# Mutational analysis of a nanobody designed against a phage DNA packaging protein

The target is a phage DNA packaging protein of bacterial source, and the sequence used here may represent a single domain of it. The site under study comprises its N-terminal segment and the neighbouring helices, a surface that mixes hydrophobic and charged side chains.

Target sequence: MITLNEAKNYLRVDHEEDDKLILQLLDTAKSLVKDVGRMDEEKFTCFEDVTRTAVLFALGYLYENRSKPDYHGLTMSLRSILFAQREGVV

The binder is a nanobody (VHH) of 123 residues.

Starting sequence: EVQLVESGGGVVQPGGSLRLSCAASGFTFSDYYMYWYRQAAGIERELIASISFSGNTEYVDSVKGRFTISRDNSENTMYLQMNSLRAEDTGLYYCAALDYRNYSIYPPPPDYWGQGTLVTVSS

A model of the two together, with the target as the first chain:
């Protein structure tokens, strides 16, 4: 489970000014992970241990690179994280 | 005290339209994800549409293209525009709300529920 508080702990944010931004980026991160892993909602939830790691990684990247995100590089990193959950498909 | 009050339900012919409203009070409306659920007789409540505090919307496939969820934060009100209504759309329509601080990408049940407004689609 990734709540707002867990996301803030991961990002090391201790104020409330970015709460809604963090939630928007968290939604974006989830969408990217589902797209890269080719997962529906059921599979996303089923593999929570791996999808949690991937979502937090994407969130951290997006939060630090808001003005100039490298989506190609991010996608490649996400494929590496998710690779073990797919039978050789990248 | 938190209140969610639905209105706008009624009897309508197939192919017709209705607009439902959900008036909210007792919480900071702009901090909440808002939802419409529907319950037909003998079936569990189903989520049909959601809208985030920032206006992002999602729909189940059975209503996509026919229903539009929206919100007006200045009026503390959420809406559901229902077009091209079908007999299977008949049921009780519930407004629900979730504090953004309780949100998870593995979504929890809503914090608050309305009492429902009845929509009947029949000739």
């Amino acid at each position: 489970m990734i709540t707002l508080n867990e996301a803030k702990n991961y990002l090391r944010v201790d104020h409330e000014e970015d709460d809604k931004l963090i939630l928007q980026l968290l939604d974006t991160a989830k969408s990217l992970v589902k797209d890269v892993g080719r997962m529906d909602e059921e599979k996303f939830t089923c593999f929570e241990d791996v999808t949690r790691t991937a979502v937090l990684f994407a969130l951290g990247y997006l939060y630090e690179n808001r003005s100039k995100p490298d989506y190609h590089g991010l996608t490649m990193s996400l494929r590496s994280i998710l690779f073990a959950q797919r039978e050789g498909v990248v | 005290e938190v209140q969610l009050v639905e209105s706008g339900g009624g009897v309508v012919q197939p192919g017709g339209s209705l607009r439902l409203s959900c008036a909210a009070s007792g919480f900071t409306f702009s901090d909440y994800y808002m939802y419409w659920y529907r319950q037909a007789a003998g079936i569990e409540r189903e989520l049909i549409a959601s809208i985030s505090f920032s206006g992002n919307t999602e729909y189940v496939d059975s209503v996509k293209g026919r229903f539009t969820i929206s919100r007006d934060n200045s009026e503390n009100t959420m809406y559901l525009q229902m077009n091209s209504l079908r007999a299977e759309d008949t049921g009780l329509y519930y407004c629900a709300a979730l504090d953004y601080r309780n949100y998870s990408i593995y979504p929890p049940p809503p914090d608050y529920w309305g009492q429902g407004t009845l929509v009947t689609v029949s000739s």

All structures and effects on binding are computed predictions, plausible but unmeasured. Residues are numbered sequentially along each chain, without an antibody numbering scheme. Each step makes one mutation in the best design so far, called the reference, and is judged against it.

In the starting model, binder CDR1 meets target K20 through S30 and D31, while CDR2 reaches target K20, L23 and Q24 through F53 and S54. CDR3 contributes Y100 and the stretch from Y103 to Y106, which lie against the target's N-terminus and helices.

## Step 1: S54F

One would expect the S54F variant to bind the target more tightly than the starting design. In CDR2, serine donates or accepts a hydrogen bond with target Q24, whereas phenylalanine rests against both Q24 and D27. Binder N56 also gains a hydrogen bond to D27, and the backbone of binder S30 loses its bond to target K20. Covering more of the helix with a ring plausibly outweighs the polar contacts given up. S54F is carried forward.

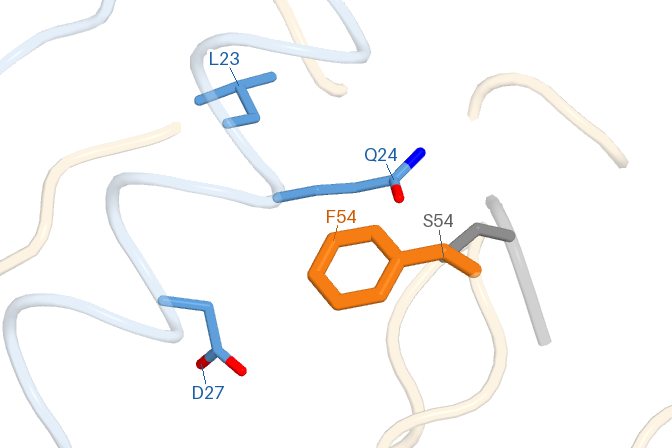
Close-up of S54F, with the old side chain in gray, the new one in orange and target L23, Q24 and D27 in blue. Only one of the repeated predictions is pictured each time, with dashes for its possible hydrogen bonds; some don't hold up in repeat predictions, and the text doesn't count them.

## Step 2: F54H

Under F54H, the interface is predicted to become weaker. Histidine still lies against target Q24 and forms a hydrogen bond to D27. That aspartate also gains a bond from binder Y103 but loses the one from binder N56. The new polar contacts apparently do not replace what the larger, more hydrophobic phenyl ring provides, and the reference keeps F54.

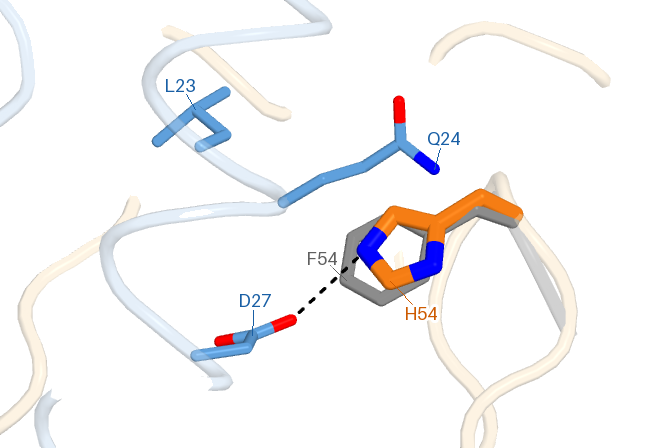
F54H beside target L23, Q24 and D27.

## Step 3: R101Y

It would seem that R101Y leaves predicted affinity about where it was. The CDR3 arginine only grazes target L4, while tyrosine settles against it. The closer contact brings no evident benefit, which suggests that this position is peripheral. R101 is retained.

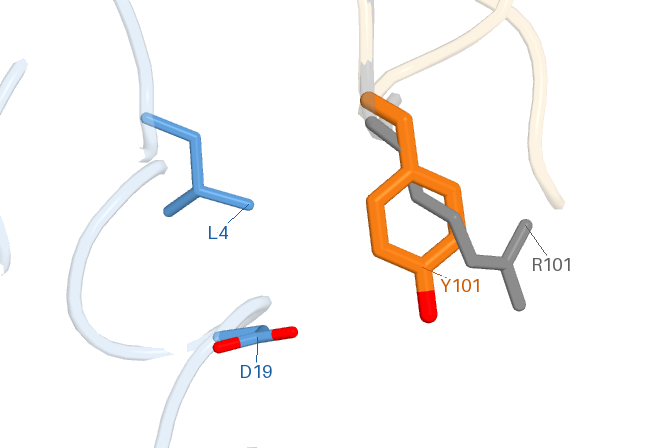
R101Y with target L4 and D19.

## Step 4: Y100G

According to the model, Y100G likely diminishes binding. In the reference, this CDR3 tyrosine covers target L4, K20 and L23. Glycine removes the side chain and makes the backbone more flexible, either of which could be costly. The variant cannot be placed reliably on the target, so this explanation rests on the reference contacts alone. Y100 stays.

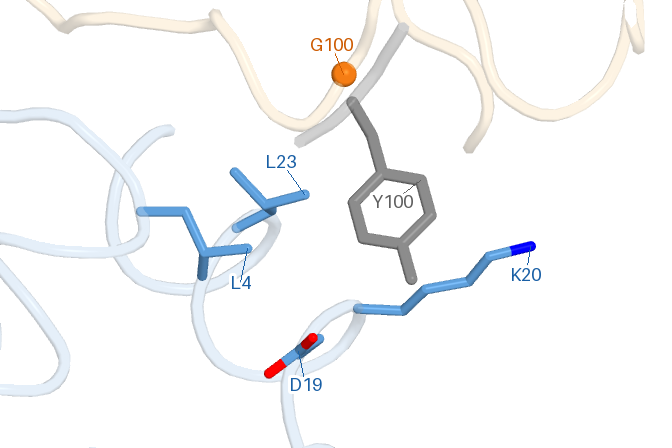
The Y100G site and target L4, D19, K20 and L23.

## Step 5: F53E

With F53E, the modelled binder appears to hold the target far less tightly. The CDR2 phenylalanine lies across target K20 and L23, where the lysine's aliphatic stem and the leucine offer a nonpolar surface. The variant's binding geometry is too uncertain to assign contacts. Although glutamate could in principle pair with lysine, the result suggests that this patch calls for hydrophobic cover. The mutation is set aside.

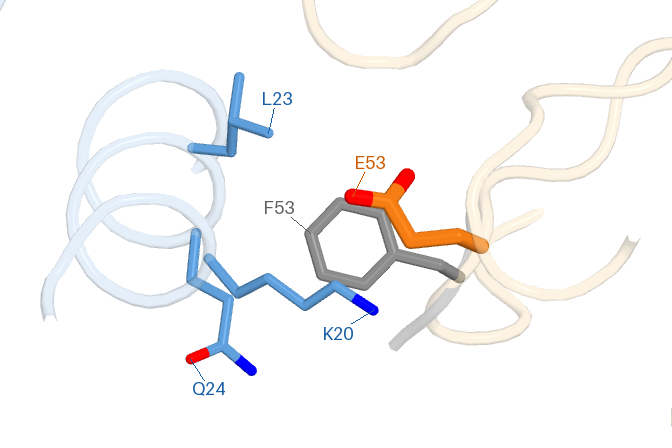
The F53E site and target K20, L23 and Q24.

## Step 6: Y103D

The Y103D variant would be expected to bind more weakly than the reference. The CDR3 tyrosine leans on target L23, but the shorter, charged aspartate makes only glancing contact with T3, L4 and L23, and the binder shifts on the target. Binder Y100 loses contact with target L4, binder S104 parts from target T3, and binder I105 loses its backbone hydrogen bond with target I2. The ring may therefore help to seat the surrounding loop. Y103 is kept.

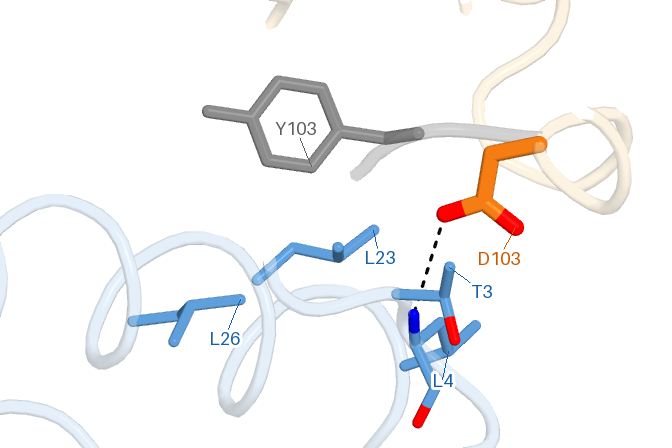
Y103D among target T3, L4, L23 and L26.

## Step 7: Y106P

Under Y106P, the computed interface becomes much stronger. The CDR3 tyrosine contacts target M1, F44, T45 and E48 and forms a hydrogen bond to T51, whereas proline touches only M1. Elsewhere, binder Y103 gains a backbone-to-backbone hydrogen bond with target L4, and binder E58 comes near the like-charged target E41. Binder I105 gives up its packing against target I2 and its backbone bond to target K30.

These contacts alone do not explain so large a gain. One possibility is that proline, which restricts backbone rotation, holds CDR3 in a shape suited to pairing with the target's N-terminal segment. The S54F/Y106P variant becomes the reference.

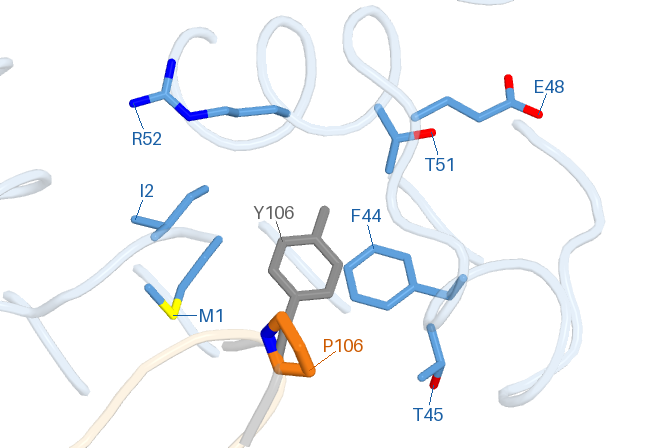
Y106P with target M1, I2, F44, T45, E48, T51 and R52.

## Step 8: Y100G

In the new reference, Y100G would seem to leave predicted affinity far lower. Tyrosine here lies over target K20 and L23, while glycine retains only a marginal contact with L23. Loss of cover on this helix is the likely cause. The penalty is larger than in step 4, so the importance of this side chain appears to persist after the change at position 106. Y100 again stays.

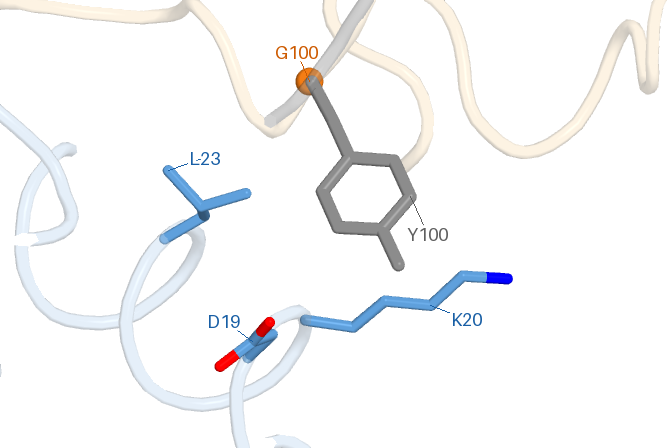
Y100G facing target D19, K20 and L23.

## Step 9: F54H

From what the model says, F54H likely diminishes binding in this background too. Phenylalanine now spans target L23, Q24 and D27, and histidine keeps only the contact with Q24. Binder E58 is no longer close to the like-charged target D27, but any relief from that repulsion seems too small to offset the lost packing. The reference is unchanged.

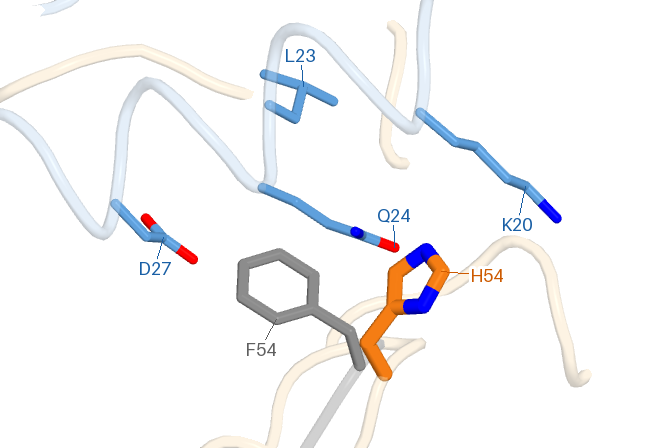
F54H with target K20, L23, Q24 and D27.

## Step 10: I105Y

With I105Y, the binder is predicted to bind less tightly. This CDR3 isoleucine sits among target L26, K30, F44 and F47, and its backbone pairs with that of target I2. Tyrosine preserves the backbone bond and the contacts with K30 and F44, but exchanges L26 and F47 for a hydrogen bond to target E41. Binder Y103 gains a hydrogen bond to K30, and binder E58 no longer lies near E41.

The polar changes look favorable, so the loss probably reflects a poorer fit of the long, flat tyrosine in a hydrophobic recess that suits a branched aliphatic group. I105 is retained.

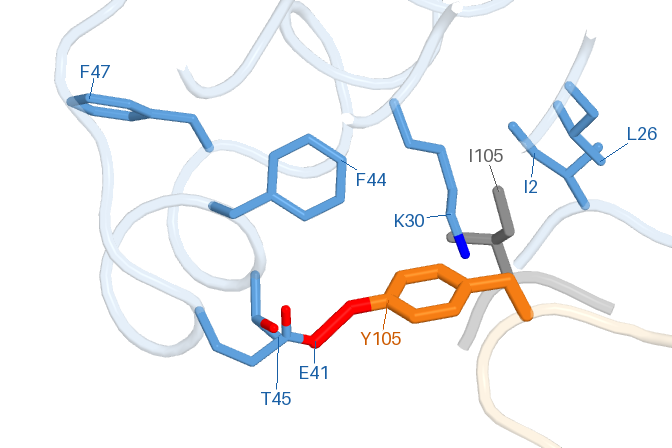
I105Y among target I2, L26, K30, E41, F44, T45 and F47.

## Step 11: N56K

One would expect the N56K variant to bind about as tightly as the reference. At this CDR2 position, a hydrogen bond to target D27 becomes a salt bridge. Meanwhile, binder F54 loses contact with target L23, and the close approach of binder E58 to target E41 disappears. These changes may cancel, or the ion pair may be worth little more than the neutral bond once desolvation is paid for. N56K is not carried forward.

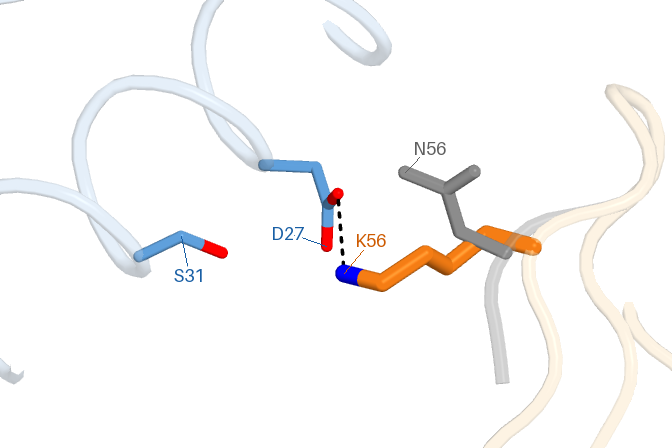
N56K near target D27 and S31.

## Step 12: F54E

Under F54E, the modelled interface becomes weaker. Glutamate touches target Q24 and hydrogen-bonds to it, but lacks the ring's contacts with L23 and D27. A negative charge in the vicinity of D27 may add to the cost. Serine, histidine and glutamate all fare worse than phenylalanine, consistent with a preference for broad nonpolar contact here. F54 stays.

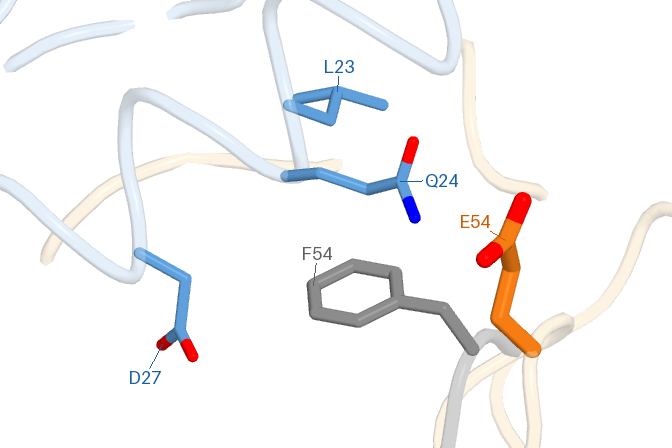
F54E beside target L23, Q24 and D27.

## Step 13: Y103F

Y103F seems to leave computed affinity essentially where it was. Phenylalanine preserves both the packing against target L23 and the backbone hydrogen bond with target L4, while binder E58 ceases to lie close to target E41. Taken with Y103D, this suggests that the ring matters and its hydroxyl is dispensable. The reference keeps Y103.

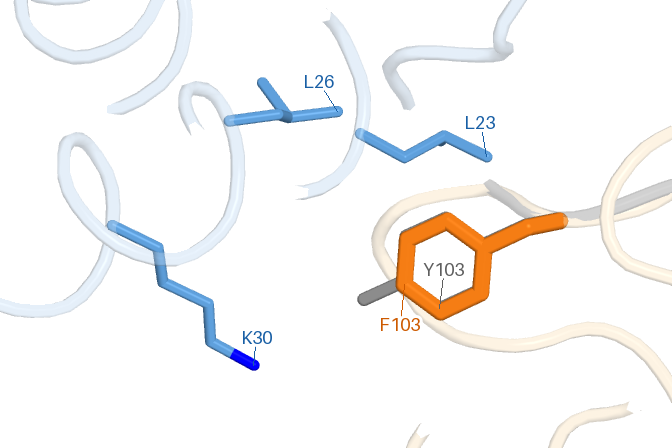
Y103F with target L23, L26 and K30.

## Step 14: D31Y

The model indicates that D31Y likely reduces binding. The CDR1 aspartate forms a salt bridge with target K20, which tyrosine replaces with simple packing. Because binder F53 and Y100 already lie against this lysine, a complementary charge is probably more useful than another ring. D31 is retained.

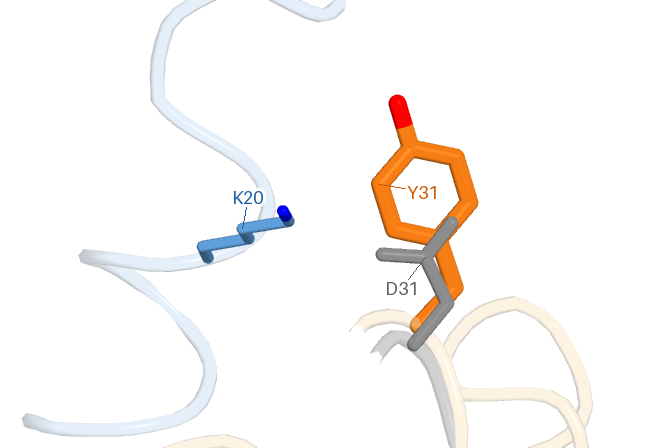
D31Y next to target K20.

## Step 15: S104I

With S104I, the binder appears in the prediction to bind far less tightly. Both serine and isoleucine at this CDR3 position contact target M1 and T3. Binder P106 gains contacts with target T45 and F47, but binder Y103 loses its backbone hydrogen bond with target L4.

The bulkier, β-branched side chain may disturb the alignment of the loop with the target's N-terminal segment. The same bond appears alongside the large gain in step 7, which supports this reading without proving it. S104 is kept.

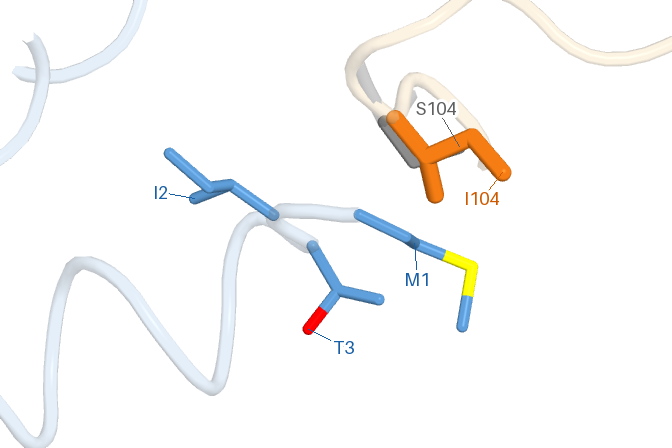
S104I against target M1, I2 and T3.

## Step 16: S30D

The S30D variant is expected to bind about as tightly as the reference. Serine and aspartate alike only brush target K20 from this CDR1 position. The added charge forms no salt bridge, presumably because it is less well placed than the neighbouring binder D31. S30 stays.

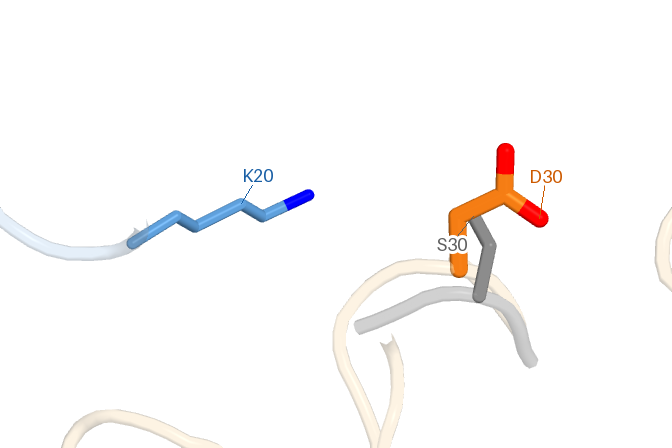
S30D near target K20.

## Final design: S54F/Y106P

The best design of the series is S54F/Y106P. It is predicted to bind far better than the starting design, and its interface is modelled with moderate confidence.

Final sequence: EVQLVESGGGVVQPGGSLRLSCAASGFTFSDYYMYWYRQAAGIERELIASISFFGNTEYVDSVKGRFTISRDNSENTMYLQMNSLRAEDTGLYYCAALDYRNYSIPPPPPDYWGQGTLVTVSS

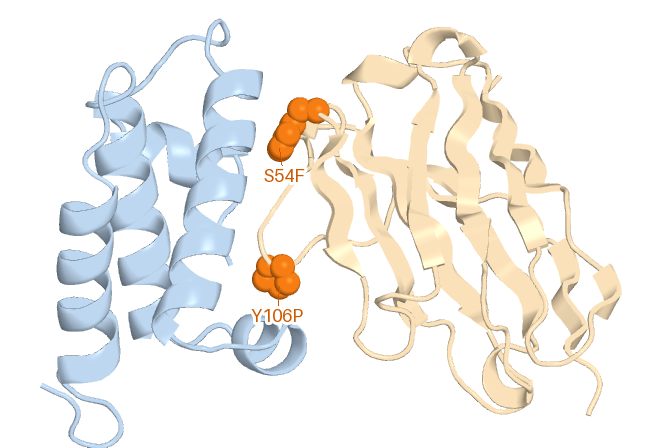
The whole final complex, with the target in pale blue, the binder in pale orange and the side chains introduced by S54F/Y106P as orange spheres.

## What the predictions favor at this site

Along the target helix bearing K20, L23, Q24 and D27, the predictions favor aromatic side chains at binder positions 53, 54, 100 and 103, all of which contact L23. Tyrosine and phenylalanine serve about equally at 103. Polar partners flank these rings: an acidic residue at binder position 31 pairs with target K20, and either asparagine or lysine at 56 engages target D27. Binder E58 forms a salt bridge with target K30 while lying near the acidic D27 and E41, and its net contribution is untested.

At the target's N-terminus, the predictions favor a CDR3 whose backbone, at positions 103 and 105, pairs with target L4 and I2. The preferred loop has a small serine at 104, an isoleucine at 105 that fits among target L26, F44 and F47, and a proline at 106 that may fix its shape.

The changes to avoid are polar or charged replacements for the rings at binder positions 53, 54 and 103, glycine at 100, added bulk at 104 or 105, and loss of the charge at 31. Of these, F53E, S104I and, in the proline-containing loop, Y100G carry the largest predicted penalties, while the substitutions tried at 30 and 101 make little difference. Overall, the models reward hydrophobic fit and backbone pairing more consistently than additional side-chain hydrogen bonds.